# Varying a minibinder against a Moorella hydrogenase subunit

The surface this binder covers has two main parts: a helix that mixes charged and nonpolar side chains, and an exposed strand edge beside it. They belong to the delta subunit of methyl-viologen-reducing hydrogenase from Moorella.

Target sequence: MTNSQEQIIAFCCRHSARRAADRAALEGLALPGAVRLVNVPCSGRISMELILKALEDGAPGVLVLGCHPGACHHLYGSDRARERVTAVRQRLQEAGLNPARVAFASLGPDNAADLTRLLADFVESSWVLTPLASEP

The starting minibinder, 76 residues long: QHHRRRRYRAERGDLYMEIELEFDDDGNAMAEAAVYDAETGRRTTPIMDNIFDSEDEAYDYLDYLEEDYGLRLREL

Backbone model:
Amino acid sequence: MTNSQEQIIAFCCRHSARRAADRAALEGLALPGAVRLVNVPCSGRISMELILKALEDGAPGVLVLGCHPGACHHLYGSDRARERVTAVRQRLQEAGLNPARVAFASLGPDNAADLTRLLADFVESSWVLTPLASEP
Amino acid sequence: QHHRRRRYRAERGDLYMEIELEFDDDGNAMAEAAVYDAETGRRTTPIMDNIFDSEDEAYDYLDYLEEDYGLRLREL
Repeated sequence: MTNSQEQIIAFCCRHSARRAADRAALEGLALPGAVRLVNVPCSGRISMELILKALEDGAPGVLVLGCHPGACHHLYGSDRARERVTAVRQRLQEAGLNPARVAFASLGPDNAADLTRLLADFVESSWVLTPLASEP
Repeated sequence: QHHRRRRYRAERGDLYMEIELEFDDDGNAMAEAAVYDAETGRRTTPIMDNIFDSEDEAYDYLDYLEEDYGLRLREL
């Protein structure tokens, strides 16, 4: 059971996942209502602090979608984003929380169907594995 | 600090997209957008936020929607 007030945050790189999201939206593919899409110029701008802030603000999960290796306009932005997600997952595990609440995936600009599948899978995983309500 | 806002509708017979651009005095630009079914008016996507490096990039995004998806853009 979910309260529709809190949404999973998906950070999308402009040059890859954002284009896939636009295609999904405009071709009528299912984009889960439980997800808020936040398109950024580069996934390398997604800091650990930003991910943690989203979780503190009540997001049940955070998904960071970057370019495939070697396709990033900012050279190593996608690699840096992946490393930051890994670091956040480790902090969650050390705090006794489910690390699956935060994930990284690579996605190409034409992968609209893959995007919708990733989002749906993450929504199911976050709600099954990680309770939405934070407790003190 | 004063924020300029411009609202657009982008239409293609079967659907339309409502887009709100916001610009601040520092040159930051964002768009908040969603897609709607033209017949029912129901929103068919979640809210999609776009953060841009410049005002030019925001207008490039509108051009991309028109060019790549055949949407007819008008300001509200």

All structures and binding changes here are computed, not measured. Each variant is compared with its parent, the best design so far.

## p.Asp49Glu and p.Asn50Glu

Does this pair improve, impair or maintain binding? It likely impairs it severely.

In the parent, binder Asp49 pairs its backbone with target Leu37 and Asn39 and forms a salt bridge with target Arg36, while binder Asn50 hydrogen-bonds to target Asn39. The variant cannot be placed reliably, so disrupted strand pairing is only a possible cause.

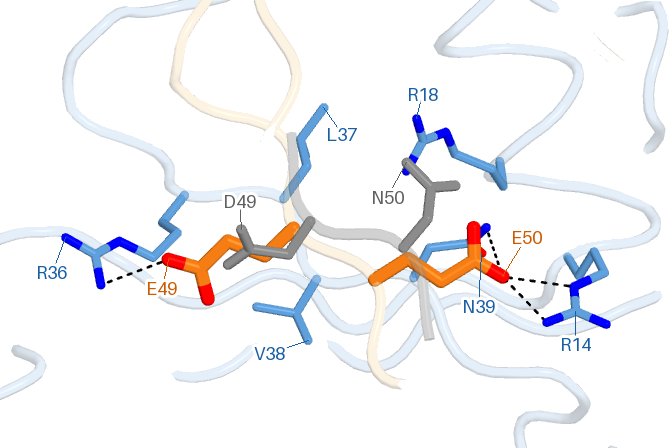
p.Asp49Glu and p.Asn50Glu, with old side chains in gray, new ones in orange and target residues, including Arg36 and Asn39, in blue. Throughout, dashed lines are the polar contacts of just the one model drawn; the discussion ignores those that don't recur across predictions.

## p.Glu32Lys and p.Asn50Asp

Is this variant predicted to bind more strongly? No, it appears to bind more weakly.

Lysine reverses the charge that pairs binder Glu32 with target Arg36, and aspartate removes the binder amide that bonds to target Asn39. Either could hurt, but no dependable model of the complex emerges.

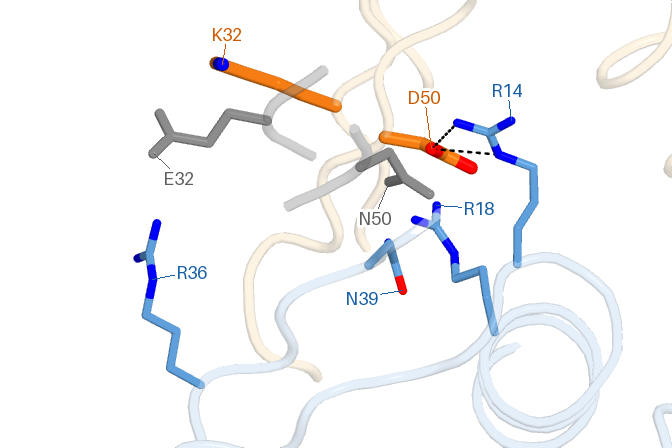
p.Glu32Lys and p.Asn50Asp with target Arg14, Arg18, Arg36 and Asn39.

## p.Thr45Ser

Does p.Thr45Ser affect binding? It seems to: predicted binding improves, and this variant becomes the parent.

Thr45, in a binder loop, touches target Ala25 and Leu31. Serine keeps only the Ala25 contact, but binder Met17 and Val35 now reach target Leu26, and binder Pro46 reaches target Leu37. Losing a methyl group may let these residues settle closer.

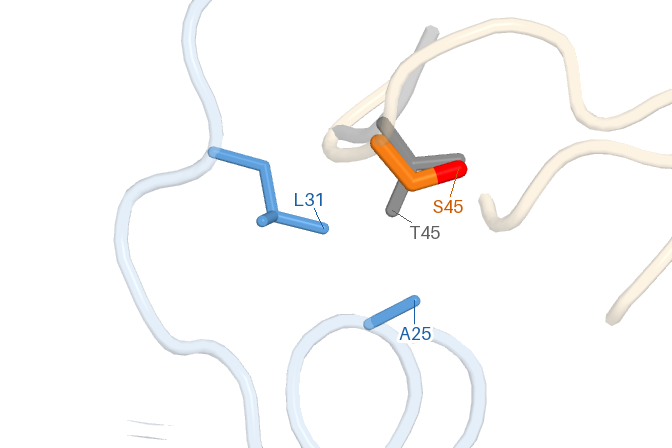
p.Thr45Ser with target Ala25 and Leu31.

## p.Val35Phe and p.Leu71Trp

Is this pair affinity-enhancing, affinity-reducing or neutral? It is predicted to be strongly affinity-reducing.

The binder's strand residue Val35 rests on target Ala25 and Leu26, and its loop residue Leu71 meets the same leucine. Two aromatic rings may overcrowd this spot, although the variant has no trustworthy bound structure to check.

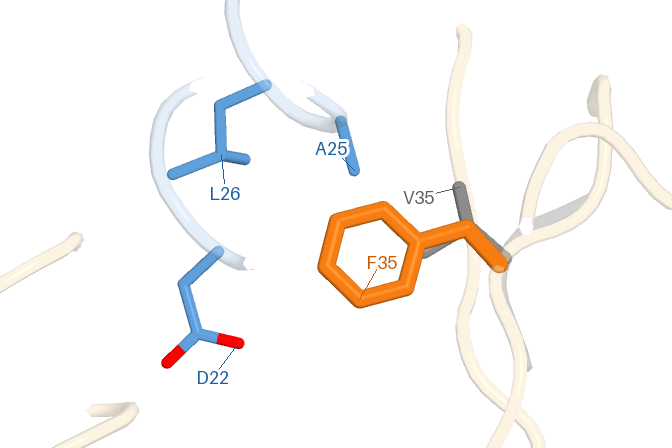
p.Val35Phe with target Asp22, Ala25 and Leu26.

## p.Pro46Tyr and p.Ile51Thr

What do these replacements do to affinity? Predicted affinity falls sharply.

Binder Pro46 lies against target Leu31 and Leu37, while binder Ile51 touches target Val40 and pairs its backbone with target Asn39. The variant finds no convincing placement. Losing proline's rigidity in the loop or isoleucine's nonpolar surface in the strand could be responsible.

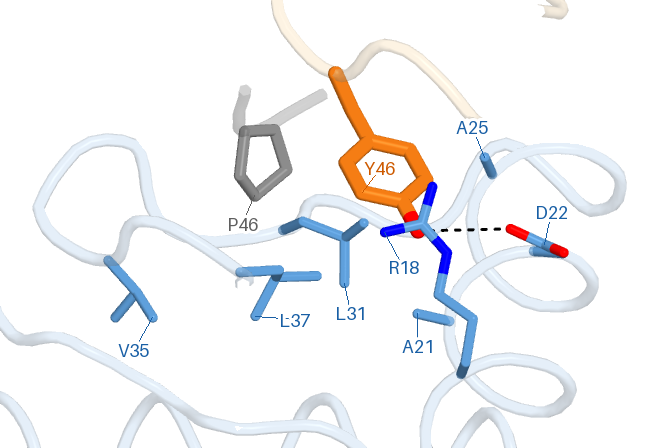
p.Pro46Tyr with target residues including Ala25, Leu31 and Leu37.

## p.Val35Asp

Is p.Val35Asp likely to improve, impair or maintain binding? It likely impairs it greatly.

The replacement puts a charge where binder Val35 covers target Ala25 and Leu26, and the modelled complex becomes uncertain. A carboxylate here would probably have to shed water without gaining a polar partner.

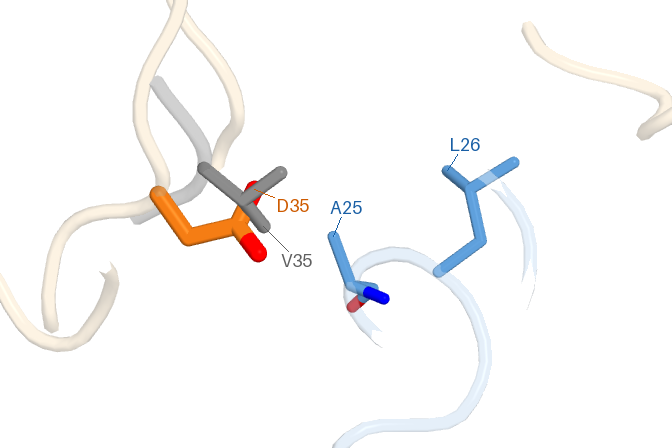
p.Val35Asp with target Ala25 and Leu26.

## p.Asn50Tyr and p.Ile51His

Is this pair predicted to strengthen binding? No, binding appears weaker.

Binder Asn50 hydrogen-bonds to target Arg18 and Asn39; tyrosine touches both but bonds to target Asp22 instead. Binder His51 loses the isoleucine's backbone bond and packing. Binder Tyr64 also leaves target Asp22, and binder Met17 leaves target Leu26. Neither replacement can be blamed alone.

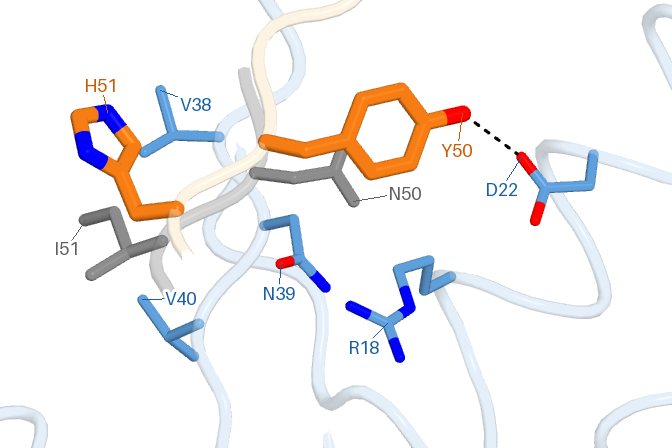
p.Asn50Tyr and p.Ile51His with target residues including Arg18, Asp22 and Asn39.

## p.Asp68Tyr

Does p.Asp68Tyr change binding? It seems to: modelled binding weakens.

Asp68, on the binder helix, forms a salt bridge with target Arg19, whereas tyrosine only grazes target Arg23. Binder Met17 and Tyr64 lose contacts too. An acid appears better suited to this arginine-rich stretch.

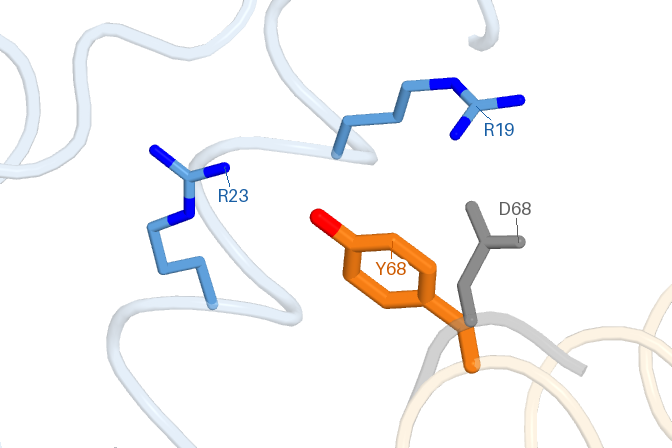
p.Asp68Tyr with target Arg19 and Arg23.

## p.Ile51Leu

Does p.Ile51Leu count as enhancing, reducing or neutral for affinity? Neutral, by prediction.

Like isoleucine, binder Leu51 bonds through its backbone to target Asn39 and touches target Val40, as suits a similar nonpolar side chain. Binder Tyr61 loses its hydrogen bond to target Asp22 at no evident cost. The parent keeps Ile51.

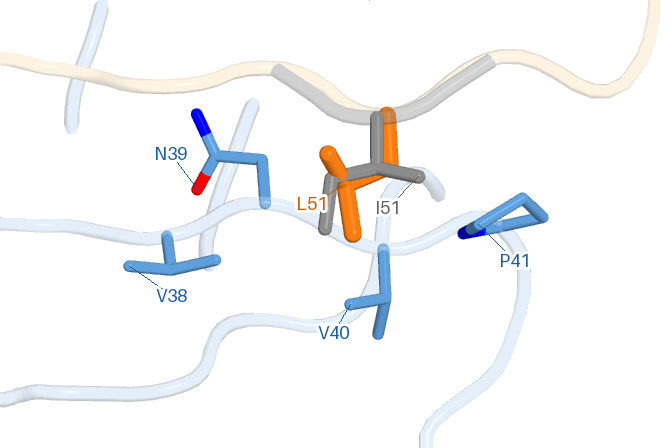
p.Ile51Leu with target Val38, Asn39, Val40 and Pro41.

## p.Tyr61Gln

How does p.Tyr61Gln affect affinity? Computed affinity decreases.

From the binder helix, Tyr61 leans on target Arg18 and hydrogen-bonds to target Asp22. Glutamine hardly reaches the target, and binder Tyr64 also lets go of that aspartate. The ring may offer a broad packing surface that flexible glutamine cannot.

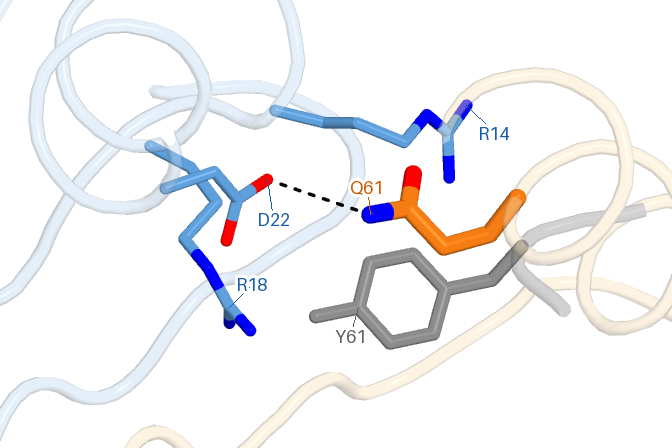
p.Tyr61Gln with target Arg14, Arg18 and Asp22.

## p.Asp49Ile

Should p.Asp49Ile improve, impair or maintain binding? It likely improves it, and the replacement joins Ser45 in the parent.

Binder Ile49 retains the backbone bonds to target Leu37 and Asn39 and the contact with target Val38. It rests against target Arg36, which loses its salt bridges to binder positions 49 and 32. Binder Met48 gains a contact with target Ala21. Isoleucine's preference for strands and its nonpolar surface may outweigh the lost charge pairs.

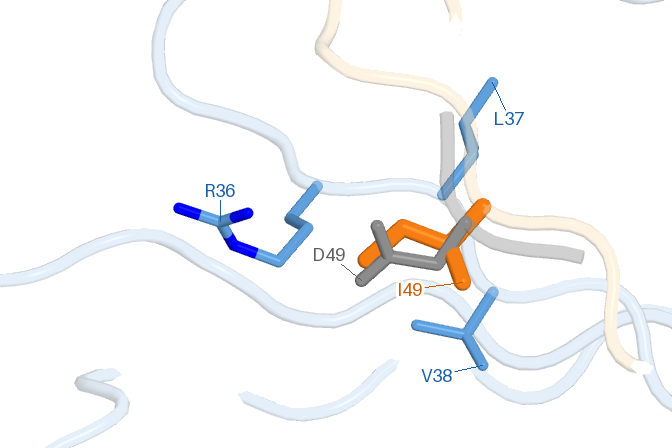
p.Asp49Ile with target Arg36, Leu37 and Val38.

## p.Asn50Gln

Is p.Asn50Gln predicted to tighten binding? No, the variant appears to bind more weakly.

Both amides touch target Arg18 from the binder's pairing strand, and binder Tyr64 adds a contact with target Arg19. These contacts do not explain the decline.

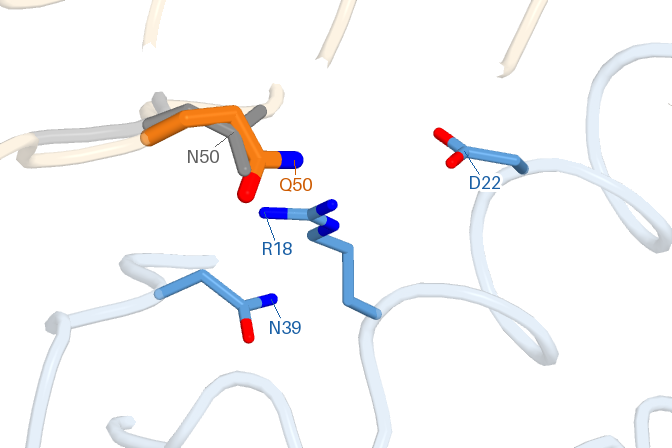
p.Asn50Gln with target Arg18, Asp22 and Asn39.

## p.Ile49Leu

Does p.Ile49Leu alter predicted binding? It doesn't appear to, so Ile49 stays.

Binder Leu49 preserves the backbone bonds and the contact with target Val38 but no longer touches target Arg36. Other contacts shift in both directions. Packing against that arginine therefore seems dispensable.

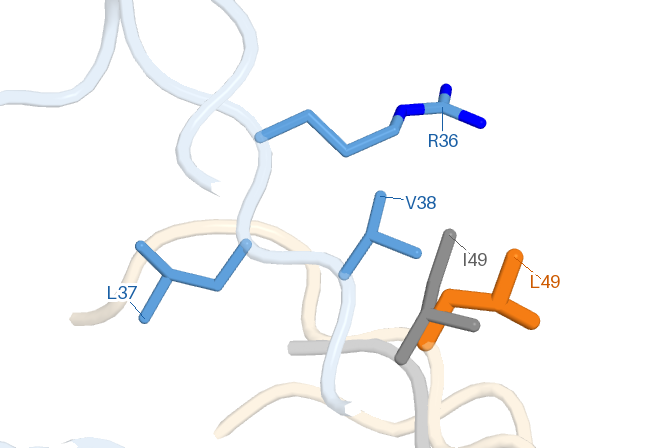
p.Ile49Leu with target Arg36, Leu37 and Val38.

## p.Asn50Leu

Is p.Asn50Leu affinity-enhancing, affinity-reducing or neutral? The prediction is affinity-reducing.

Binder Leu50 keeps asparagine's contact with target Arg18 and adds target Asn39. Despite gains elsewhere, binder Arg12 and Met17 stop packing against target Leu26, and binder Met48 leaves target Ala21. This mixed picture offers no clear cause.

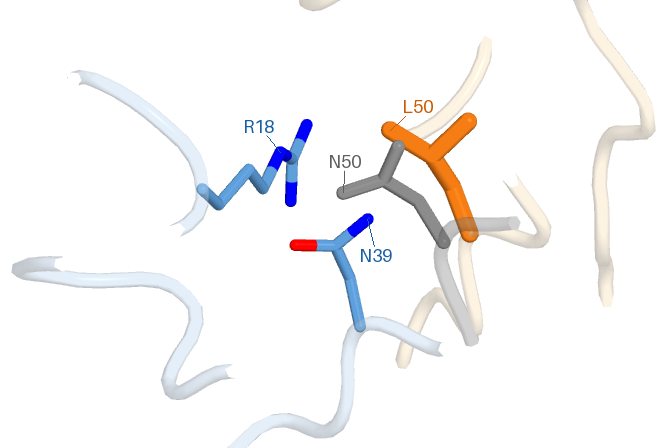
p.Asn50Leu with target Arg18 and Asn39.

## p.Ile51Trp

What is the effect of p.Ile51Trp on affinity? None is discernible in the prediction, and the parent is unchanged.

Binder Trp51 keeps the backbone bond to target Asn39 and the contacts with target Val40 and Pro41, adding target Val38 and Leu50. There appears to be room for a large ring, but no reward for it.

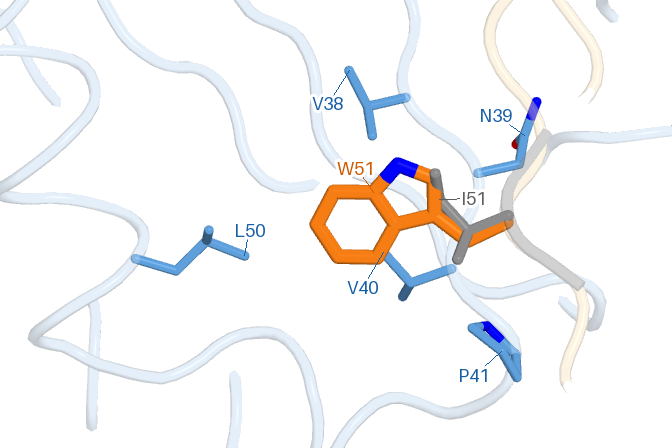
p.Ile51Trp with target Val38, Asn39, Val40, Pro41 and Leu50.

## p.Arg12His and p.Tyr69Phe

Do these replacements improve, impair or maintain binding? They likely improve it, and both carry forward.

His12, on the binder's first strand, touches target Leu26 and bonds to its backbone, just as arginine does. On the binder helix, Phe69 still covers target Asp22, Arg23 and Leu26, without tyrosine's hydrogen bond to the Arg23 backbone. The contacts leave the gain unexplained, and neither replacement can claim it alone.

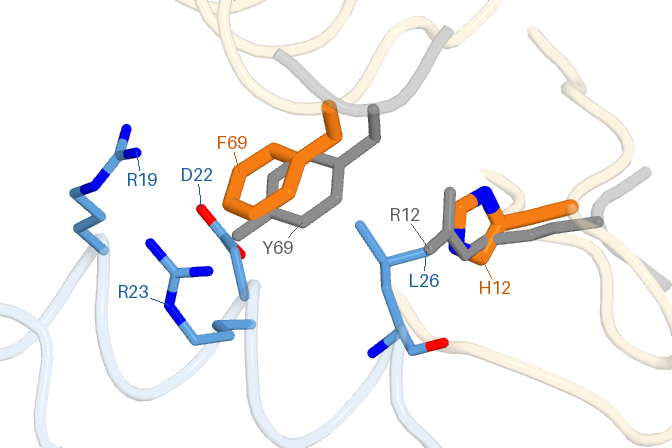
p.Arg12His and p.Tyr69Phe with target Arg19, Asp22, Arg23 and Leu26.

## p.Phe69Leu

Is the p.Phe69Leu variant expected to bind more strongly? No, it appears to bind more weakly.

Binder Leu69 reaches target Asp22 and Leu26 but loses target Arg23. Phenylalanine's flat ring probably spans this stretch of helix better.

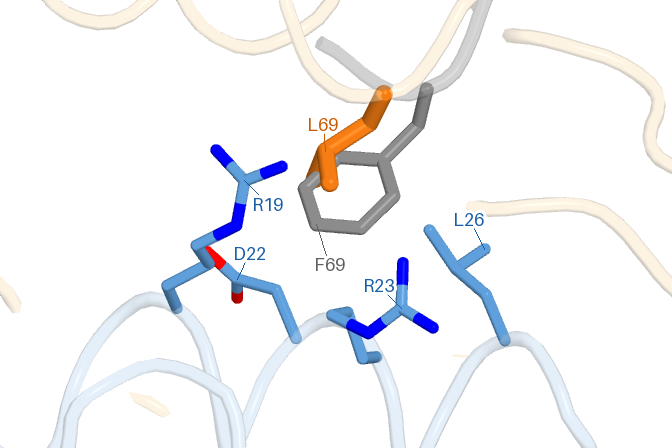
p.Phe69Leu with target Arg19, Asp22, Arg23 and Leu26.

## p.Phe52Tyr and p.Phe69Leu

Does this combination affect binding? It seems to: predicted binding weakens greatly.

On the binder strand, Phe52 only brushes target Arg18, whereas Tyr52 lies against target His15. Binder Leu69 now merely skims the three residues that phenylalanine covers. The drop exceeds that of p.Phe69Leu alone, suggesting that the added hydroxyl hurts, at least in this combination.

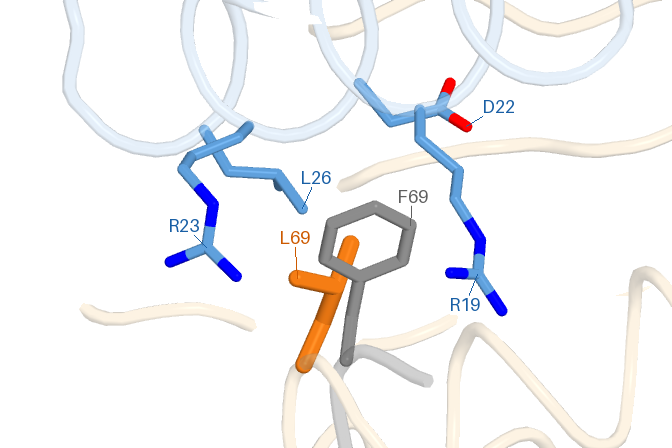
p.Phe69Leu in the double variant, with target Arg19, Asp22, Arg23 and Leu26.

## p.Phe69Asp

What does p.Phe69Asp do to affinity? Modelled affinity drops steeply.

Of the ring's packing partners, binder Asp69 keeps only target Leu26, and its negative charge sits near target Asp22. Binder Tyr64 loses that aspartate, and binder Asp68 loses its salt bridge. Repulsion probably compounds the lost packing.

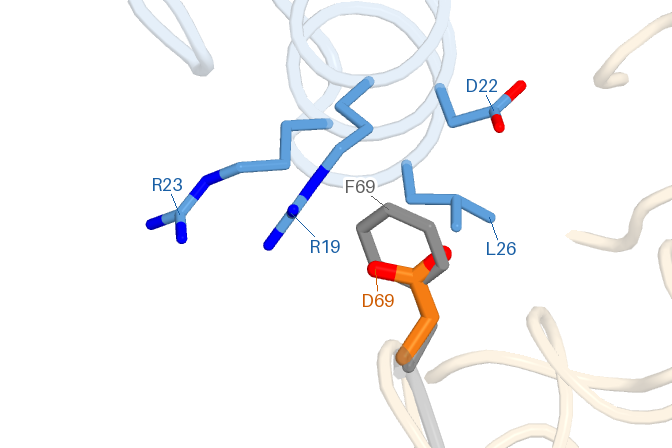
p.Phe69Asp with target Arg19, Asp22, Arg23 and Leu26.

## The resulting design

The best design carries p.Arg12His, p.Thr45Ser, p.Asp49Ile and p.Tyr69Phe. It is predicted to bind far better than the start, with a confidently modelled interface.

Final sequence: QHHRRRRYRAEHGDLYMEIELEFDDDGNAMAEAAVYDAETGRRTSPIMINIFDSEDEAYDYLDYLEEDFGLRLREL

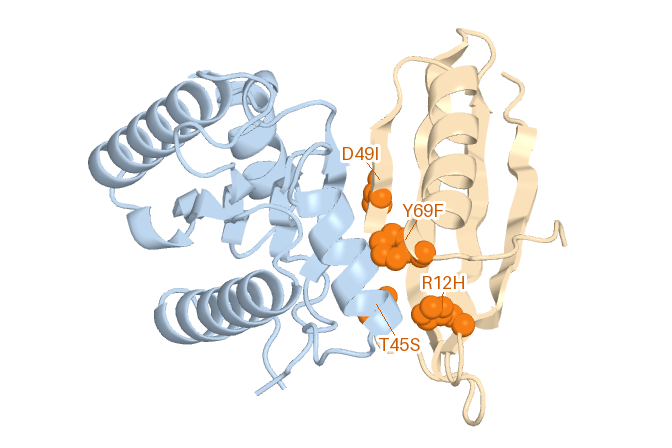
The whole final complex, with the target pale blue, the binder pale orange and side chains that differ from the start as orange spheres.

## What this target wants from a binder

The predictions favor backbone pairing between binder positions 47, 49 and 51 and target Leu37 and Asn39. Binder position 49 suits isoleucine or leucine, and position 51 accepts isoleucine, leucine or tryptophan. Between them, asparagine outperforms glutamine and leucine.

Around target Ala25 and Leu26, the favored surface is largely nonpolar, built from binder Leu15, Met17, Val35, Met48 and Leu71, with a small serine at 45. Phenylalanine at binder position 69 beats leucine and aspartate, though its advantage over tyrosine is seen only together with His12.

Along the charged part of the target helix, the predictions favor keeping binder Tyr61 against target Arg18 and binder Asp68 paired with target Arg19. Binder Tyr64 bonds to target Asp22, and binder Asp53 and Glu57 pair with target Arg45 and Arg14, respectively, but these three positions are untested.

The clearest thing to avoid is an acid at binder position 35 or 69. The predictions also strongly disfavor several pairs in the binder: glutamates at 49 and 50, large rings at 35 and 71, Tyr46 with Thr51, and Tyr52 with Leu69.